# Designing a minibinder for bacterial large ribosomal subunit protein bL12

Target sequence: MADLKKFAEELVNLTVKEVNELAKILKEEYGIEPAAAAVAVAAPAAADAAPAAAEKTSFDVILKNAGGQKLQIVKLVKDLTGLGLKEAKAVVDAAPGPVKEGVSKEEAENIKKTLEESGAEVELK

Starting binder sequence: SYSIRELQRLAQRLFNMYERTERALRRAEAAGDRRRARRLRRRLDMLATETEITDAMIDRAAQ

The two are predicted to dock like this:
């Protein structure tokens, strides 16, 4: 039981210095294998296209152009993909390309609208 | 604590510095300047971390 709630309270009570040191240690210990982590994150979320359904209701959000507010677009892509800043920036720099795959029409349209409000050019496929 | 607007300005500054440093890294790599490239890679890592921390502070302030 190790008191996960107690651990969370201790974590919140750490000083800023201690939080920074913990983050550094975690990055150093786990930063060596980024490709394996990226594959694992992508596979579970995107895997099931509807194989027998007559109509596909899943859509891909394609970033065509980041526009004039590139930091905002990179931040949104980071949130959408779960990647770090460097990787999310690489996705934006590689436009045109996908930033989210296999989402409902409604979700895809919301993502497209959010990106377009920040000046990006977006296409749904 | 700083306002969300002040934190957003800081994040934009850090991102701009990141992009300048990234271009400088590409130039150092093209010139074969390994010592400079190593220094610039370290600087990029630091700037990315600082930007991510600033973004986390913005997200907490918005709650």
């Amino acid at each position: 039981m190790a008191d996960l709630k107690k651990f969370a309270e201790e974590l919140v009570n750490l000083t800023v210095k201690e939080v920074n040191e913990l983050a550094k240690i975690l990055k150093e210990e786990y930063g060596i294998e980024p490709a394996a982590a990226a594959v694992a994150v992508a596979a579970p979320a995107a895997a099931d296209a509807a194989p027998a359904a007559a109509e596909k209701t899943s859509f891909d959000v394609i970033l065509k152009n980041a526009g004039g507010q590139k930091l905002q677009i990179v931040k949104l892509v980071k949130d959408l993909t779960g990647l770090g800043l460097k990787e999310a920036k690489a996705v934006v720099d590689a436009a045109p390309g996908p930033v989210k795959e296999g989402v409902s029409k409604e979700e895809a349209e919301n993502i497209k609208k959010t990106l377009e409000e920040s000046g990006a050019e977006v296409e749904l496929k | 604590s700083y306002s969300i607007r002040e934190l957003q300005r800081l994040a934009q500054r850090l991102f701009n510095m990141y992009e300048r440093t990234e271009r400088a890294l590409r130039r150092a790599e093209a010139a074969g300047d390994r010592r400079r490239a190593r220094r610039l890679r370290r600087r990029l890592d630091m700037l990315a971390t600082e930007t991510e921390i600033t973004d986390a502070m913005i997200d907490r302030a918005a709650q």

However plausible they seem, all structures and binding effects here are predictions, not measurements.

## F15W and T51V

Phe15, in the binder's first helix, rests against target Lys70, Leu71, Val74 and Lys89. Thr51, in its second, touches target Leu85. What do a larger ring and a nonpolar valine do?

Result: The pair is predicted to weaken binding. Trp15 adds target Leu85 and Val51 retains it, but binder Glu19 loses its salt bridge to Lys89. The bulkier ring may disturb that pairing.

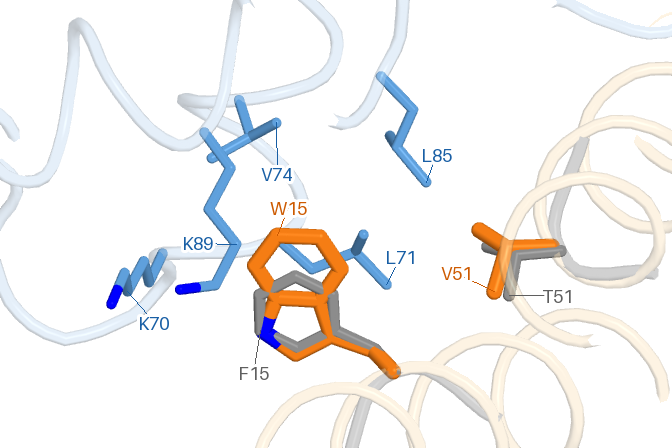
F15W and T51V near target Leu71, Leu85 and Lys89, with old side chains gray, new ones orange and target residues blue. Each close-up shows one of several predicted models, with close polar atoms joined by dashes; the text goes by what most predictions agree on, which may be fewer bonds.

## A11Y and F15W

First-helix Ala11 only grazes target Leu71, which Phe15 also contacts. What if both grow?

Result: The design comes out far behind in the prediction. Tyr11 meets Leu71, and binder Asp55 gains salt bridges, but binder Gln12 loses Leu71 and Glu19 again loses its Lys89 bridge. Crowding is a plausible cause.

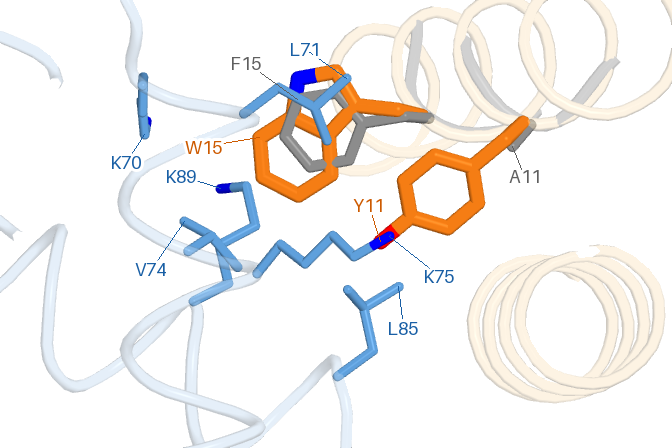
A11Y and F15W near target Lys70, Leu71 and Val74.

## F15D and E19P

One turn beyond Phe15, binder Glu19 forms salt bridges with target Lys70 and Lys89. How do aspartate and proline fare here?

Result: Predicted binding diminishes sharply, and no reliable arrangement emerges. Aspartate probably suits the Leu71 and Val74 patch poorly, while proline removes a charge and may distort the helix.

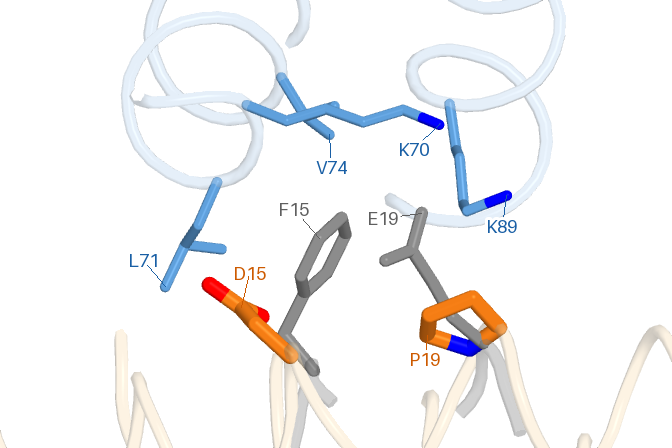
F15D and E19P with target Lys70, Leu71, Val74 and Lys89.

## F15L and Y18H

Alongside Phe15, binder Tyr18 lies against target Lys86 and Lys89. What happens with smaller side chains at both positions?

Result: The mutations are predicted to weaken binding greatly, leaving the binder's placement uncertain. Broad rings may be needed to cover the lysines' hydrocarbon stems.

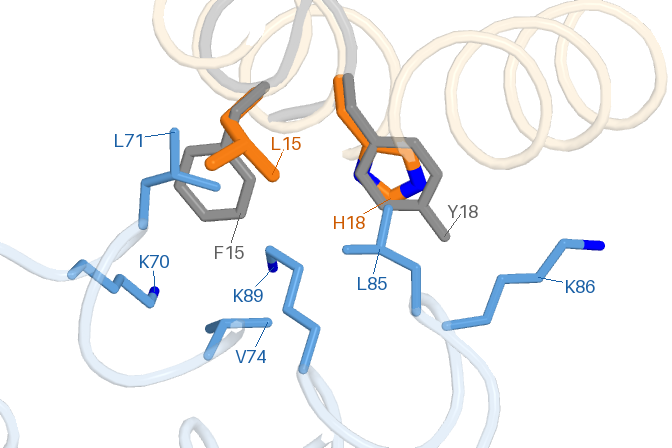
F15L and Y18H with target Leu71, Lys86 and Lys89.

## Y18Q and E19S

Binder Tyr18 and Glu19 both engage target Lys89. Can neutral polar residues take over?

Result: This design falls far behind in the prediction, without a dependable binding orientation. Losing both a ring and a negative charge likely leaves little to hold the target's lysines.

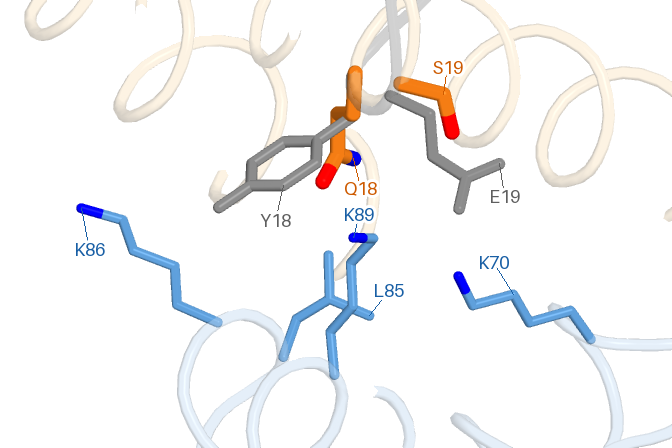
Y18Q and E19S with target Lys70, Lys86 and Lys89.

## S3T and T51I

Ser3, in the binder's opening loop, has no lasting target contact, while Thr51 touches target Leu85. What follows when each is enlarged?

Result: The pair is predicted to boost binding, and this design becomes the incumbent, on which further mutations build. Thr3 stays clear of the target and Ile51 retains Leu85. Binder Glu52 now reaches target Pro34, and Asp55 forms a salt bridge with target Lys75. Isoleucine probably complements the oily Leu85 better, though neither mutation is tested alone.

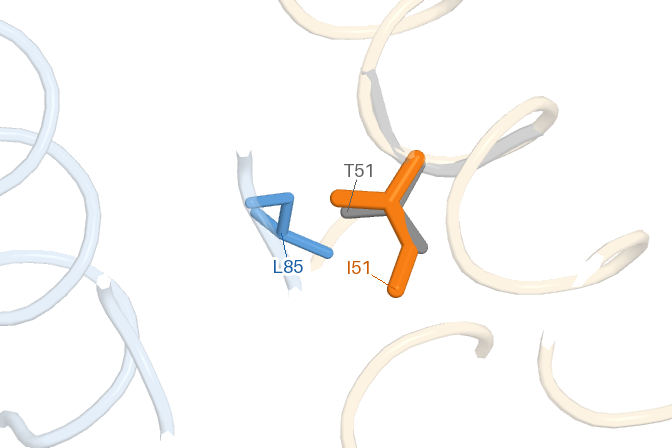
T51I beside target Leu85.

## L14Q and E22I

In the binder's first helix, Leu14 brushes target Leu11 and Val12. Glu22 pairs with target Lys89 but lies near the like-charged Asp93. What does switching their polarities do?

Result: Binding is predicted to diminish greatly. Gln14 only skims Leu11, and Ile22 touches Lys89 without a salt bridge. That attraction may outweigh the repulsion from Asp93, although losing the leucine could also matter.

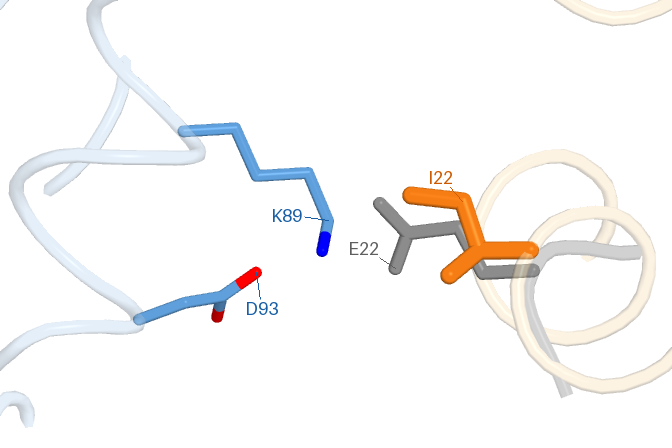
E22I near target Lys89 and Asp93.

## E19A and E22L

Both binder glutamates form salt bridges with target Lys89 while sitting near Asp93. What if both charges go?

Result: The design lands far behind the incumbent in the prediction, with no trustworthy placement. These acids probably help position the first helix against the target's lysines.

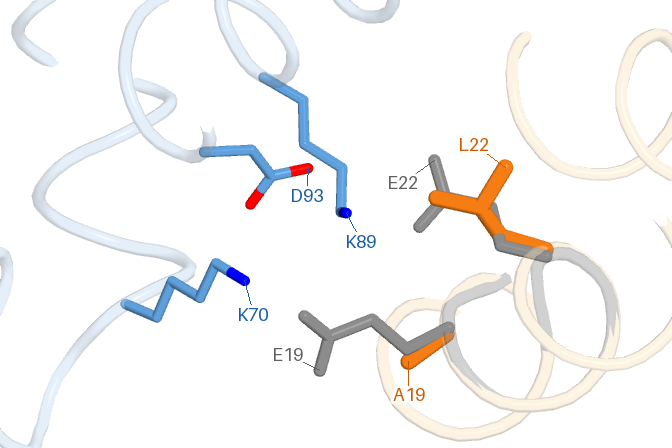
E19A and E22L with target Lys70, Lys89 and Asp93.

## E50Q and A56L

In the binder's second helix, Glu50 touches target Leu11 and Ala56 touches Ile32. How do an amide and a longer nonpolar chain compare?

Result: Predicted binding is essentially unchanged, so the incumbent stays. Gln50 adds a hydrogen bond to Leu11's backbone, but Leu56 finds no stable partner, and binder Met46 and Glu52 lose target Thr15 and Pro34, respectively. Gains and losses may cancel.

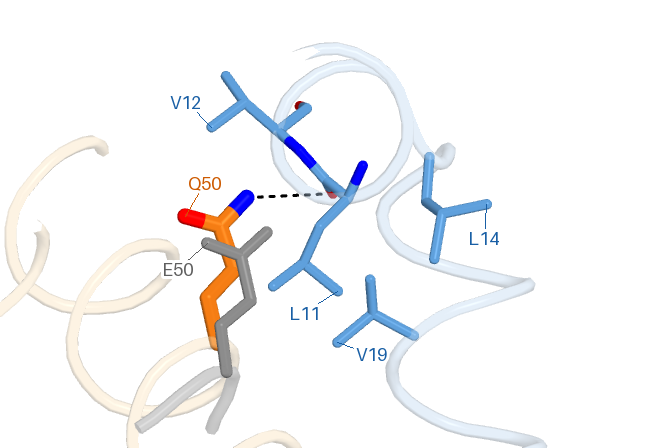
E50Q near target Leu11, Val12 and Leu14.

## E22D and A56E

Binder Glu22 pairs with target Lys89, and Ala56 lies against Ile32. What comes of shortening one acid and adding another?

Result: The design comes out behind in the prediction. Asp22 keeps the salt bridge and Glu56 still touches Ile32, but binder Glu52 loses Pro34. A charge beside nonpolar Ile32 may be costly, as may the shorter reach at 22.

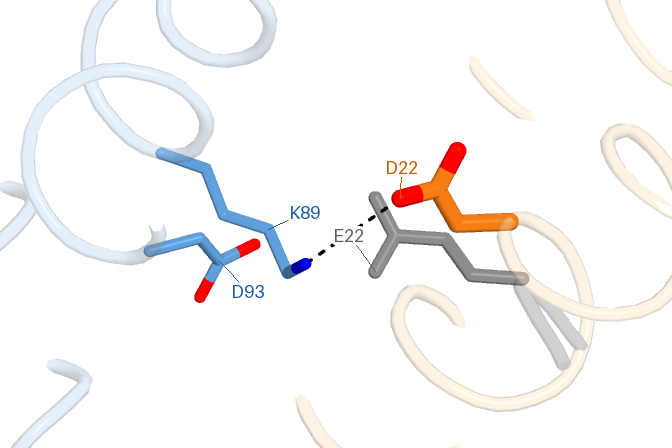
E22D near target Lys89 and Asp93.

## F15W and E19D

Binder Phe15 and Glu19 share target Lys70 and Lys89. What about a bigger ring with a shorter acid?

Result: A large weakening of binding is predicted, and the complex has no convincing arrangement. Tryptophan may crowd the site while aspartate struggles to reach the lysines.

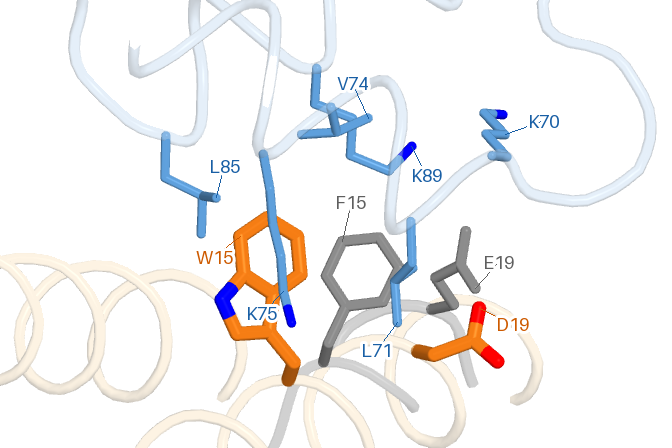
F15W and E19D with target Lys70, Leu71 and Lys89.

## E52I and I53L

Second-helix Glu52 touches target Pro34 and Leu85 and hydrogen-bonds to the backbones of Ala35 and Leu85. Its neighbor Ile53 nestles against target Leu22 and Leu26. How do isoleucine and leucine perform?

Result: They are predicted to diminish binding. Ile52 keeps only its nonpolar contact with Leu85, and Leu53 merely brushes target Ala23, Leu26 and Pro34. Lost hydrogen bonds and a looser fit probably both contribute.

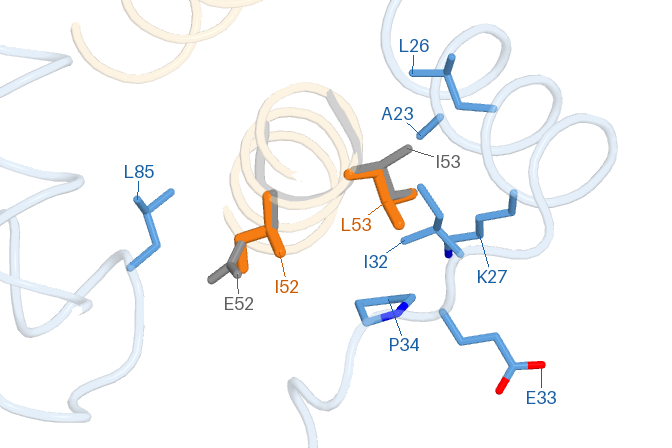
E52I and I53L near target Leu26, Pro34 and Leu85.

## F15L and I53F

Binder Phe15 covers target Leu71 and Val74, while Ile53 meets Leu22 and Leu26. What if the first loses a ring and the second gains one?

Result: The prediction puts this design far behind, with its position unresolved. Leucine may underfill one site, and phenylalanine may overfill the other.

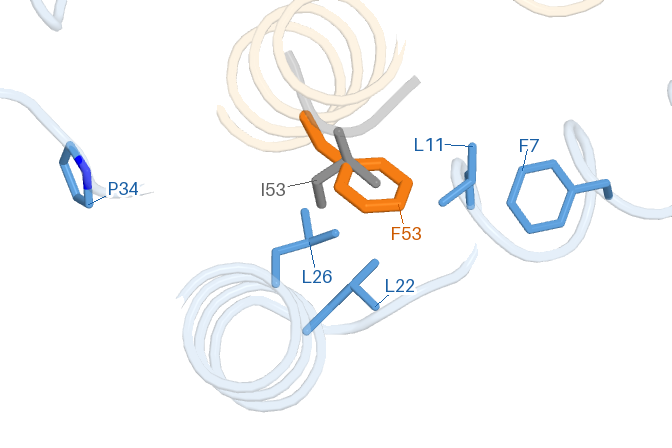
I53F near target Leu22, Leu26 and Pro34.

## F15L and E52D

Binder Phe15 spans the patch around target Val74, and Glu52 bonds to the target's backbone at Ala35 and Leu85. What if both shrink?

Result: Binding is predicted to weaken markedly. Leu15 leaves the patch for target Lys75, and binder Tyr18 loses Lys86 and Lys89. Asp52 gains a salt bridge with target Lys78 but loses the Ala35 bond. The first helix appears to slip without its phenylalanine.

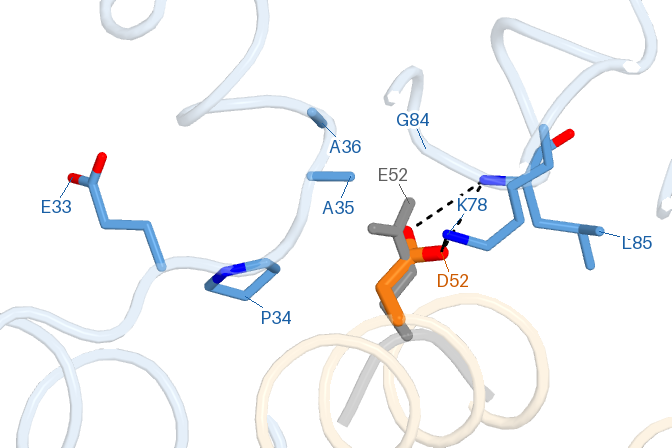
E52D near target Pro34, Lys78 and Leu85.

## A56F and R60L

Late in the binder's second helix, Ala56 touches target Ile32 and Arg60 leans on Tyr30. What do more hydrophobic replacements do?

Result: The design draws level in the prediction, and the incumbent remains. Phe56 keeps Ile32, while Leu60 has no persistent contact. The larger ring may offset the loss of Tyr30, or neither may matter much.

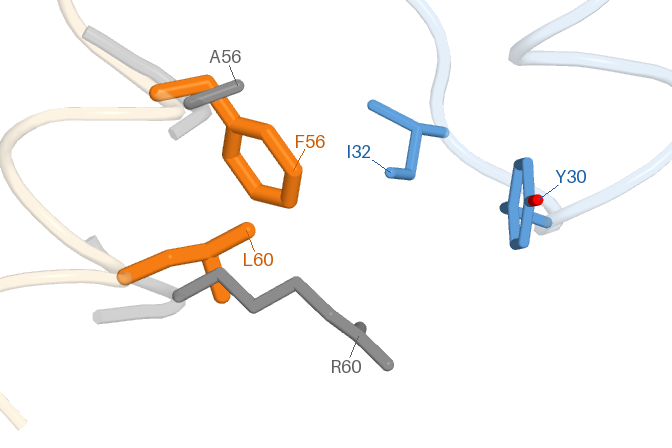
A56F and R60L near target Tyr30 and Ile32.

## D55F and A56V

Second-helix Asp55 forms a salt bridge with target Lys75, and Ala56 touches Ile32. What happens with phenylalanine and valine?

Result: The mutations are predicted to strengthen binding, making this the new incumbent. Phe55 settles against target Leu71, Lys75, Lys78 and Leu85, while Val56 retains Ile32. Binder Tyr18 and Ala48 also gain Leu85, though Glu52 loses Pro34. Burying leucines and lysine stems likely outweighs the lost bridge, but valine's share cannot be separated.

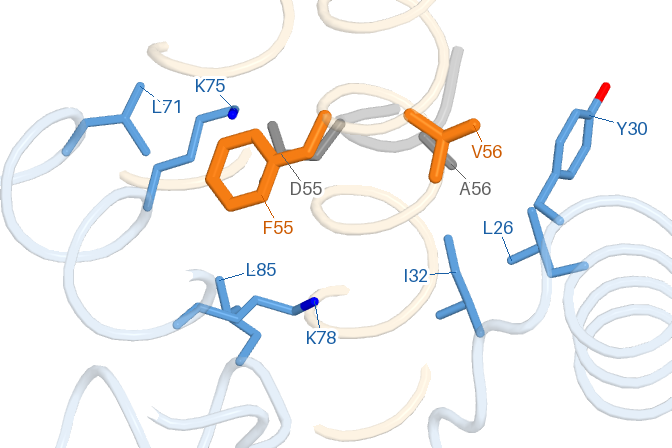
D55F and A56V near target Ile32, Leu71, Lys75, Lys78 and Leu85.

## E50D and A62E

Binder Glu50 touches target Leu11, whereas Ala62, near the second helix's end, has no regular partner. What effect do aspartate and glutamate have?

Result: Predicted binding holds about steady, and the incumbent is kept. Asp50 still meets Leu11 and Glu62 stays off the target, suggesting that both positions tolerate change.

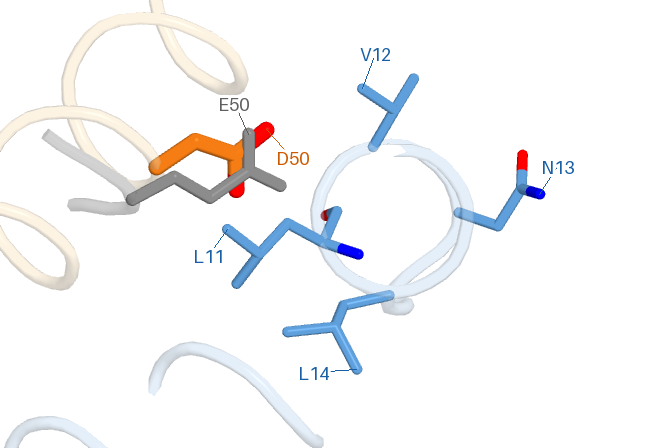
E50D near target Leu11 and Val12.

## What bL12 wants from a binder

The best design carries S3T, T51I, D55F and A56V. It comes out far ahead of the start in the prediction, with a confidently modelled interface.

Final binder sequence: SYTIRELQRLAQRLFNMYERTERALRRAEAAGDRRRARRLRRRLDMLATEIEITFVMIDRAAQ

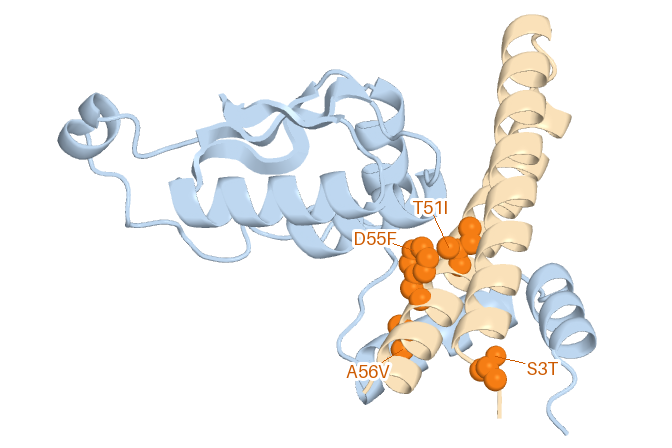
The final complex, with the target pale blue, the binder pale orange and side chains that differ from the start as orange spheres.

On the binder's first helix, the predictions favor Phe15 against target Leu71 and Val74, Tyr18 along Lys86 and Lys89, and glutamates at 19 and 22 facing Lys89, despite nearby Asp93.

On the second helix, they favor hydrophobic Ile51 and Phe55 around target Leu85, Glu52 bonding to its backbone, Ile53 against Leu22 and Leu26, and a nonpolar residue at 56 beside Ile32. Binder Asp45 and Asp59 add salt bridges to target Lys86 and Lys75, while positions 50, 60 and 62 appear more forgiving.

The predictions argue against replacing Phe15 or Tyr18, removing or shortening the acids at 19, 22 and 52, reshaping Ile53, or putting an acid at 56. Because the mutations come in pairs, each preference for a single position remains an inference.